# Reviewing a minibinder interface on adenine phosphoribosyltransferase

A glutamate lies among hydrophobic strand residues at this site on adenine phosphoribosyltransferase, with loops rich in serine and threonine nearby. The starting design, a 67-residue minibinder, laid its second helix across that glutamate, with helices 1 and 3 making flanking contacts. All structures and outcomes here were computed, not measured.

Target: MEELVLEYDGRKYYELTVREFRRSLPLIKVSDDTWIAYFDSLGDKEFIAHCARILASQLSDCEILVTSESKGIPLVHEIAGILGHKKYVVCRKERKPFMENPLIVKYKPITSSKELELVIDGRYVELIRSKRVGIVDDIVSTRNTMEAMERLVTMAGGKVVKKATVLVEGEHHKDVIYLGVLPIFKSRR

Starting binder: NREDMTIEEKVRELMDRQPDLDEMYAIARALFRYLIDNEDDMSDEEREEIRELALELLERADEEERQ

Structure prediction before any mutation:
Amino acid sequence: MEELVLEYDGRKYYELTVREFRRSLPLIKVSDDTWIAYFDSLGDKEFIAHCARILASQLSDCEILVTSESKGIPLVHEIAGILGHKKYVVCRKERKPFMENPLIVKYKPITSSKELELVIDGRYVELIRSKRVGIVDDIVSTRNTMEAMERLVTMAGGKVVKKATVLVEGEHHKDVIYLGVLPIFKSRR
Amino acid sequence: NREDMTIEEKVRELMDRQPDLDEMYAIARALFRYLIDNEDDMSDEEREEIRELALELLERADEEERQ
């Protein structure tokens, strides 16, 4: 079991390891004695492809994948390719003029004072209806977004059979497949 | 009414439900990440309030871990 809190010793980076791949995540100071490792995989094709290969092996029973914009998209794109899927569904964070009969879920994540929404364009509902669905994101924290996606999939008539991510903040996500845990760093003094 | 709740009110409601150590650390980390990602969209007062809330969660989690 990976530790939730690590000692800060002046290092500038946290070494994230996923199987044989390593990535240096910058430590960002957030208080006098606290740092967090910041995960940003945008542009890192090699690492995302590696994570996708691992996750795809556990998502083979999914007929269609669903993610939300934007950071989950490269990961889902790679996984869908490995699974031979021709499409995947992206939940949008607002309605757009090109959408047709969208499905909308409103939710209030713990980190927002405003009500947010996730939207599936109605043109993609048939991709989900009566299918075994995998929901995928790059990080799962408080679960609000993933739960909103699950509600959207259920409204579209799909069945969520898998939930997966690269990293979790905390290990209380028993129903989510993950590859690593993001810790907090604290100085002793 | 959840639609009117501030971040602080939501976190304190969660704390009243006695979250475990893992959840407290996760929420604190999520609040710090929120501060990093939204620095330019918040007033100085909002940032300080959220930072103090995250630190309070960490202190509570640290105290419970020591027990």

Each mutant was made from the running best, initially the starting design, and compared with it. Substitutions always refer to the binder.

## Helix 2 and its flanking helices

Glu3Gln + Val11Met + Tyr25Met + Ala30Leu ranked far worse. Binder Tyr25 had rested against target Leu4 and Val5, and binder Val11 against target Ile110, while the small alanine only grazed target Thr111, Ser141, Thr142 and Glu169. Leucine may have suited that polar patch poorly, but no reliable pose emerged to show it.

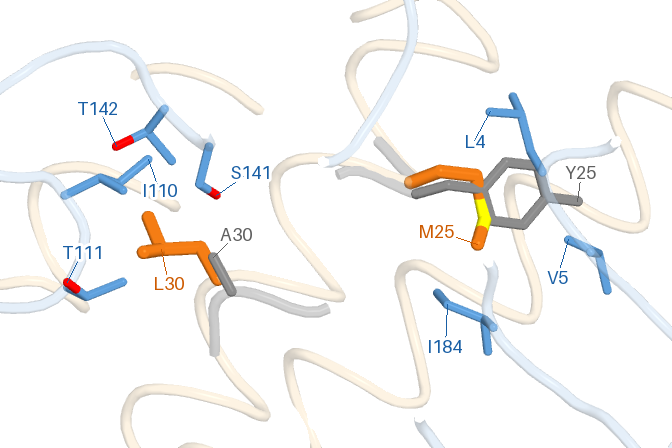
Tyr25Met and Ala30Leu are overlaid on the earlier pose near target Leu4, Val5 and Thr111, with old side chains gray, new ones orange and target residues blue. Dashes in these pictures mark polar contacts in a single prediction; the text follows the consensus of the predictions, so the two can differ.

Arg29Ala + Leu58Gly + Asp62Thr sharply reduced predicted binding and left the binder's placement uncertain. Binder Arg29 had paired with target Glu169, lain against target Ile36, Leu182 and Ile184, and hydrogen-bonded to the target backbone at Ala37 and Pro183. Alanine could offer little of this, and glycine may also have loosened helix 3.

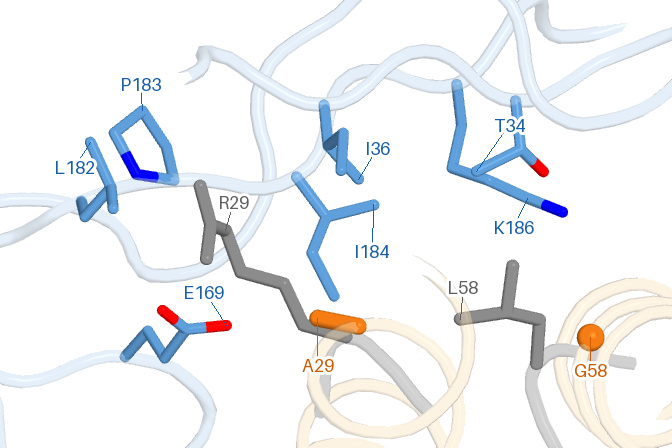
Arg29Ala and Leu58Gly are shown with target Ile36, Glu169, Ile184 and Lys186.

For Leu31Ser + Arg51Trp + Asp62Ala, predicted affinity was much lower, with no dependable complex. Alanine could not keep binder Asp62's salt bridge to target Lys186. Binder Leu31 and Arg51 had made only glancing contact, so the old contacts explained little of so large a drop.

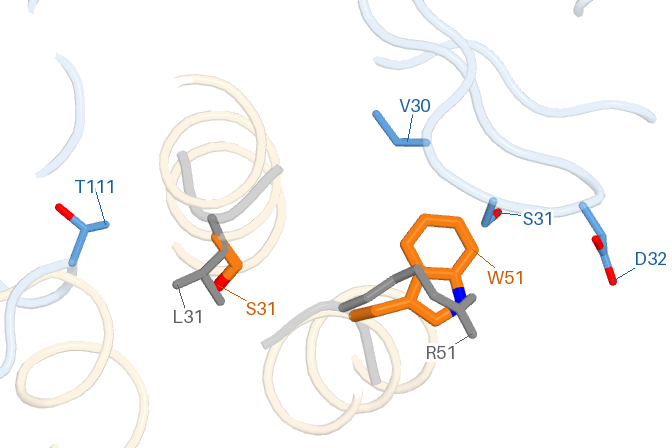
Arg51Trp and Leu31Ser are overlaid on the earlier pose near target Val30, Ser31 and Thr111.

Lys10Asp + Ala30Lys + Phe32Trp + Asp62Trp was computed to be strongly unfavorable, and its binding mode was unresolved. Binder Lys10 had hydrogen-bonded to the backbone of target Pro109 and Ser112, a donor role aspartate cannot fill. Tryptophan may also have been too bulky where binder Phe32 had met target Val30, Thr34 and Ile36.

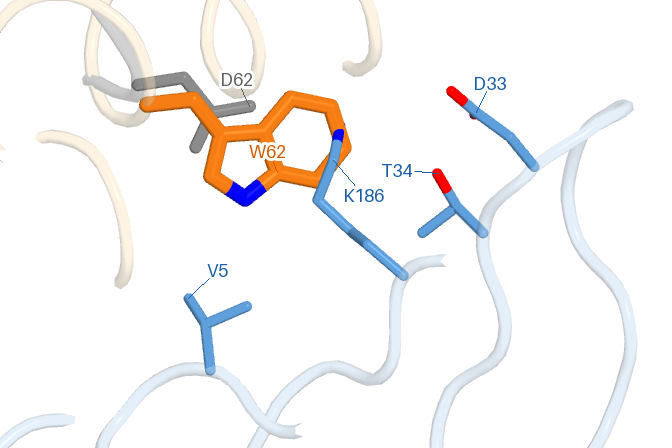
Asp62Trp is overlaid on the earlier pose beside target Val5, Thr34 and Lys186.

## The Ile110 loop and the strands around Glu169

Met5Gln + Lys10Leu + Ile27Met ranked far below the running best, without a trustworthy pose. Leucine could not supply the lysine's hydrogen bonds, and methionine replaced a branched side chain resting on target Ile110. Either change might have loosened the hold on this loop.

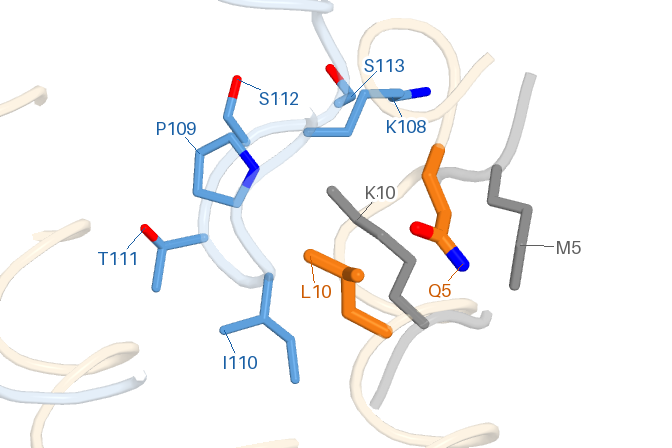
Lys10Leu and Met5Gln are overlaid on the earlier pose along target Lys108 to Ser113.

Lys10Arg + Arg29Tyr + Tyr34Asn + Glu65Arg improved predicted binding, and all four were carried into the new running best. Binder Tyr29 gave up the salt bridge to target Glu169 and traded a hydrogen bond to target Pro183 for packing, but kept the hydrophobic contacts and the bond to target Ala37. Binder Arg10 added a hydrogen bond to the backbone of target Ile110, despite approaching the target's positive Lys108. Binder Asn34 bonded to the backbone of target Thr111, while binder Arg65 scarcely reached the target. A well-seated ring and extra backbone bonds plausibly helped, though no substitution was isolated.

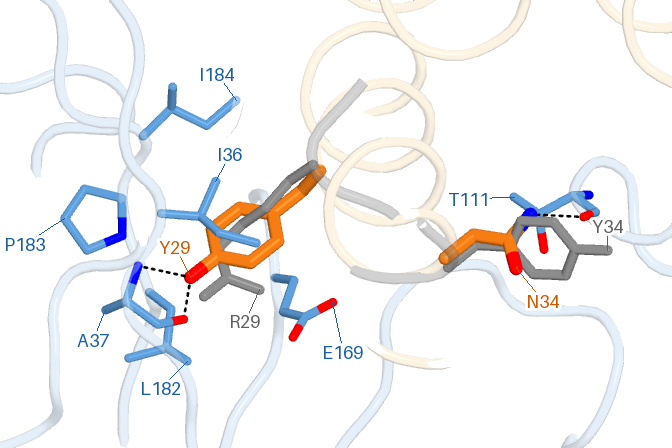
Arg29Tyr and Tyr34Asn are shown with target Ala37, Thr111, Glu169 and Pro183.

Predicted affinity fell steeply with Tyr29Ala + Ala30Glu + Glu59Asp. Alanine lost the tyrosine's contacts with target Ile36, Ala37, Leu182 and Pro183, and aspartate lost a salt bridge to target Arg189. Binder Glu30 gained hydrogen bonds to target Thr111 and Thr142, apparently too little compensation.

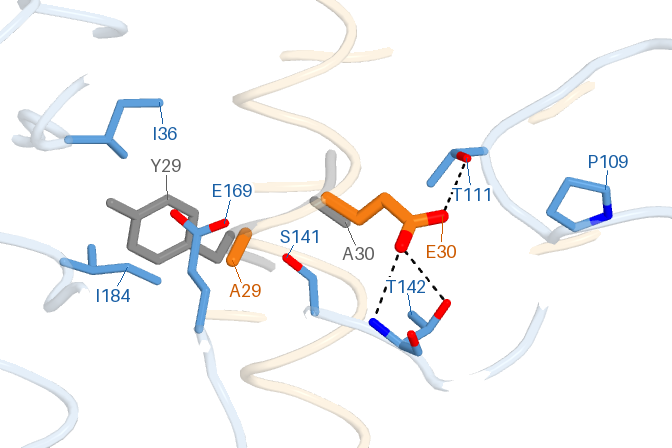
Tyr29Ala and Ala30Glu are shown with target Ile36, Thr111, Thr142 and Glu169.

Ile7Leu + Tyr29Leu + Arg51Asn also ranked far worse. Binder Leu29 missed target Ala37, Leu182 and Pro183, suggesting that hydrophobicity alone could not replace tyrosine. Binder Leu7 lost target Ser112 and Ser113, and the asparagine lacked arginine's bond to the backbone of target Val30.

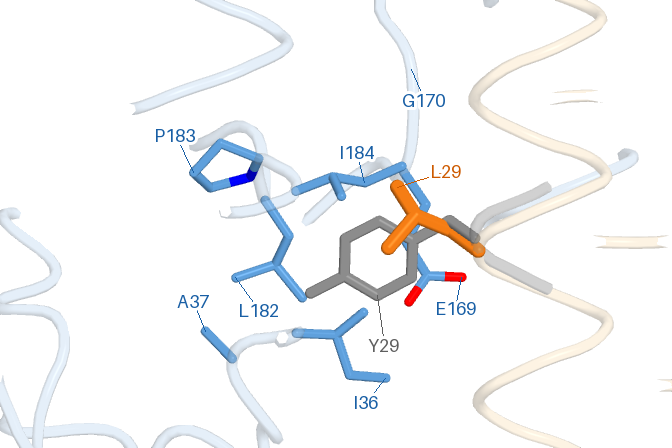
Tyr29Leu is shown among target Ile36, Ala37, Leu182, Pro183 and Ile184.

With Asp22Glu + Tyr29Phe + Arg33Pro, predicted binding was greatly reduced and no clear pose remained. Binder Arg33 had formed a salt bridge with target Glu169. Proline removed that charge and probably distorted helix 2, obscuring any cost of losing the tyrosine hydroxyl.

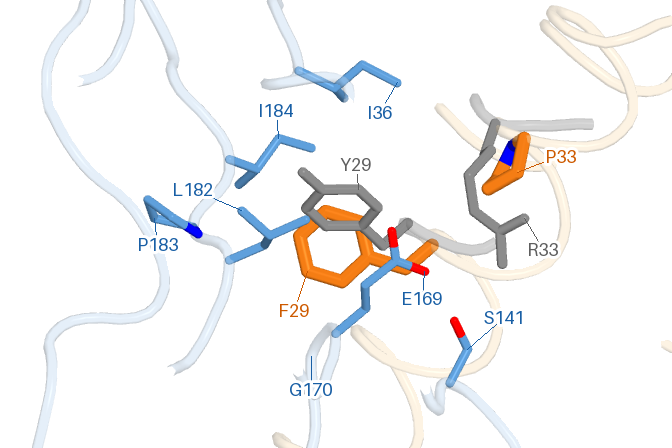
Tyr29Phe and Arg33Pro are shown with target Ile36, Ser141 and Glu169.

## The hydroxyl patch and the helix 3 edge

Ile27Leu + Ala30Asn + Asp37Val + Leu55Asp ranked worse. Binder Asn30 gained hydrogen bonds to target Thr111 and Ser141, but valine lost the bond to target Tyr38. Binder Asp55 bonded to target Ser31 while sitting near target Asp33, where charge repulsion may have added to the cost.

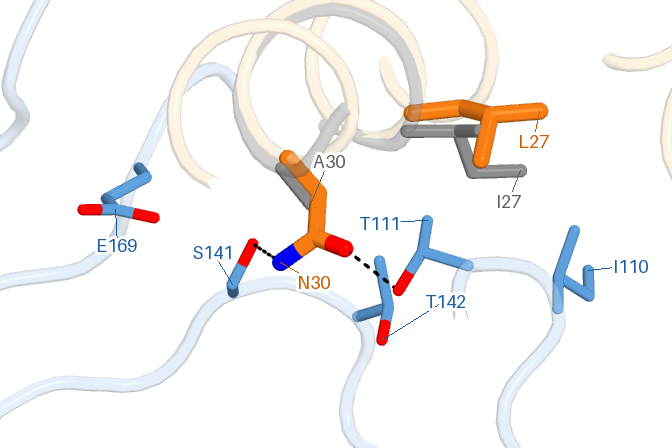
Ala30Asn and Ile27Leu are shown with target Ile110, Thr111, Ser141 and Thr142.

Leu14Glu + Leu55Tyr + Leu58Tyr + Arg65Lys was computed to be highly unfavorable. Binder Glu14 placed a charge against the target's hydrophobic Ile110, binder Tyr55 lost the packing on target Ser31, and binder Arg10 lost its bond to target Ser112. These changes seemingly outweighed binder Tyr58's added contact with target Val5.

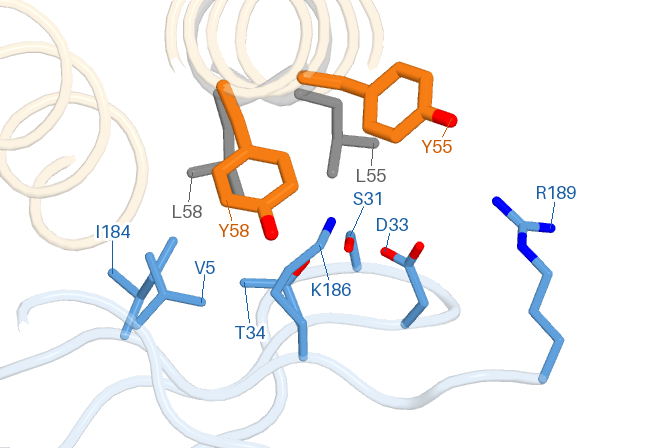
Leu58Tyr and Leu55Tyr are shown with target Val5, Ser31, Ile184 and Lys186.

Ile7Val + Ala30Glu + Asp62Glu had higher predicted affinity and became the running best, with all three retained. Binder Glu30 hydrogen-bonded to target Thr111, Ser141 and Thr142, including the Thr142 backbone. A carboxylate suits such a cluster of donors, making it the likeliest contributor, now that binder Tyr29 was also present. Valine kept the isoleucine's loop contacts, while binder Glu62 exchanged the salt bridge with target Lys186 for contact with target Val5.

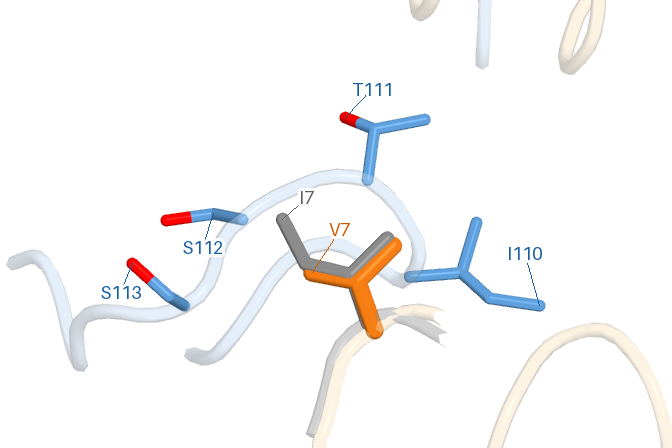
Ile7Val is shown beside target Ile110, Thr111, Ser112 and Ser113.

## The aromatic face of helix 2

Tyr25Gln + Ala28Leu + Glu30His + Arg65Lys ranked far worse and could not be placed reliably. Histidine was unlikely to reproduce the glutamate's hydrogen-bond network, and glutamine removed a ring that had covered target Leu4, Val5 and Gly170.

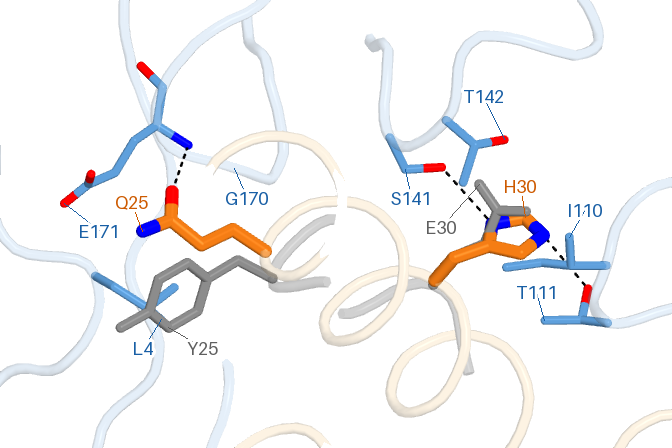
Glu30His and Tyr25Gln are shown with target Leu4, Thr111, Ser141 and Thr142.

Leu14Glu + Tyr25Ser + Phe32Asp gave much lower predicted affinity and no settled pose. Polar side chains replaced those packed against target Ile110, Leu4 and Val5, and Val30 and Ile36, probably stripping hydrophobic contact from across the interface.

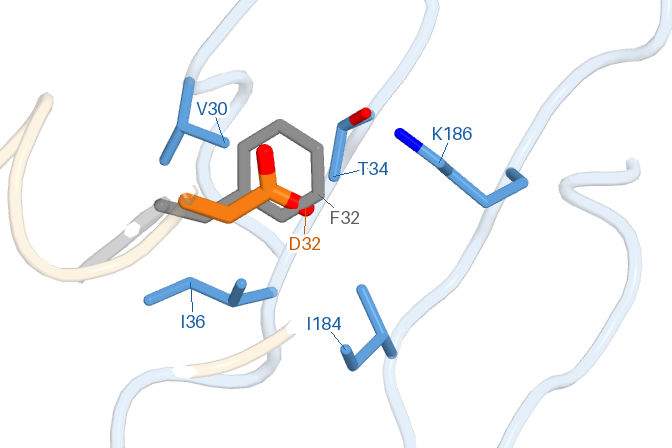
Phe32Asp is shown with target Val30, Thr34 and Ile36.

Predicted binding was severely reduced for Tyr29Phe + Phe32Glu + Asp37Leu + Arg51Lys, again without a credible complex. Glutamate would have faced the hydrophobic strand surface that binder Phe32 had covered. Phenylalanine and leucine also lacked the polar groups for bonding to target Ala37 and Tyr38.

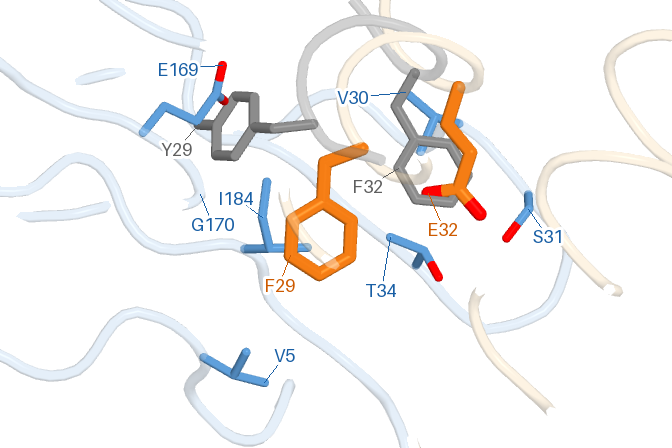
Tyr29Phe and Phe32Glu are shown with target Val30, Thr34, Glu169 and Ile184.

Leu21Ala + Tyr25Phe + Ile27Val ranked about the same and was not carried forward. Binder Phe25 kept the tyrosine's contacts and added target Glu169, Pro183 and Ile184, although binder Tyr29 lost target Pro183. Valine still reached target Ile110, and binder position 21 stayed off the interface. The hydroxyl at position 25 therefore appeared dispensable.

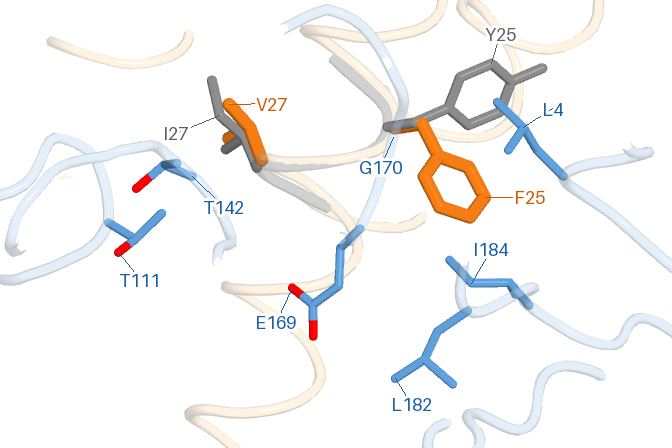
Tyr25Phe and Ile27Val are shown with target Leu4, Thr142, Gly170 and Ile184.

## The Thr111 loop and the middle of helix 2

Val7Arg + Leu14Val + Asp22Pro + Arg65Lys left predicted binding essentially unchanged, so the running best stood. Binder Arg7 bonded to the backbone of target Thr111, and binder Lys65 paired with target Glu3. Binder Arg10 and Val11 both lost contact with target Ile110, perhaps cancelling those gains.

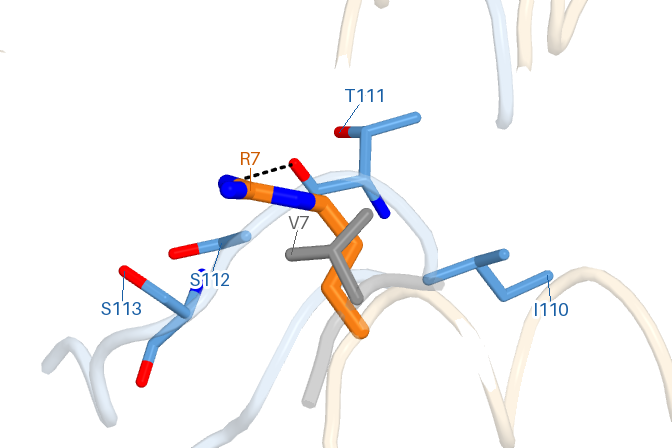
Val7Arg is shown along target Ile110 to Ser113.

Glu23Asp + Tyr29Phe + Glu30Ile + Arg51Val was computed to be unfavorable. Phenylalanine lost target Ala37 and Pro183, while isoleucine touched target Thr111 and Ser141 without hydrogen bonding. Valine dropped the bond to target Val30, and binder Asp23 approached the like-charged target Glu171. Packing alone apparently could not replace the polar contacts.

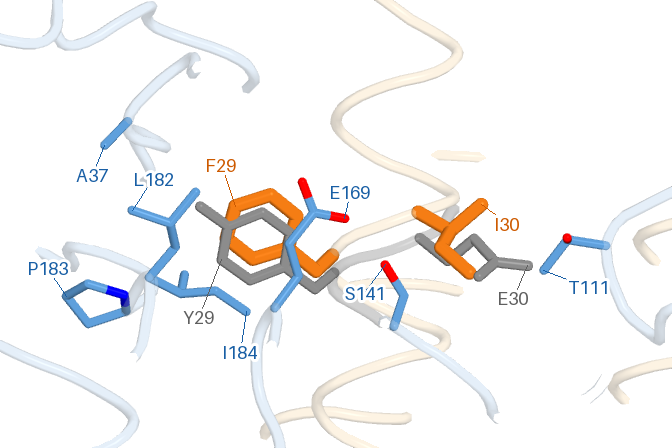
Tyr29Phe and Glu30Ile are shown with target Ala37, Thr111, Ser141 and Pro183.

## The whole interface

The best design overall was Ile7Val + Lys10Arg + Arg29Tyr + Ala30Glu + Tyr34Asn + Asp62Glu + Glu65Arg. It ranked far better than the start, and its interface was predicted with confidence.

Final binder: NREDMTVEERVRELMDRQPDLDEMYAIAYELFRNLIDNEDDMSDEEREEIRELALELLERAEEERRQ

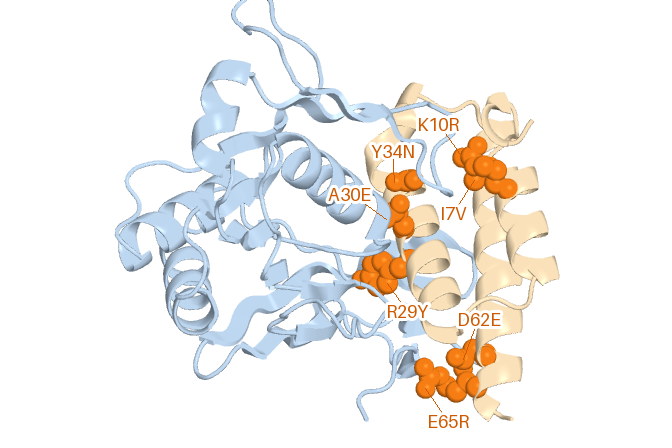
The final complex is shown with the target pale blue, the binder pale orange and side chains that differ from the start as orange spheres.

The predictions favored an interface carried by helix 2, although individual roles were inferred from combined substitutions. Binder position 29 suited tyrosine, covering the hydrophobic strands and bonding to target Ala37. Position 30 suited glutamate, facing target Thr111, Ser141 and Thr142. Around them, the better-ranked binders kept aromatic rings at 25 and 32, Arg33 against target Glu169, and Asp37 against target Tyr38. The target's Ile110 loop was best met by hydrogen-bond donors at binder positions 10 and 34 and aliphatic side chains at 14 and 27.

The predictions argued against alanine or leucine at binder position 29, acidic residues at 14 or 32, non-aromatic residues at 25, and proline or glycine in the middle of a contacting helix.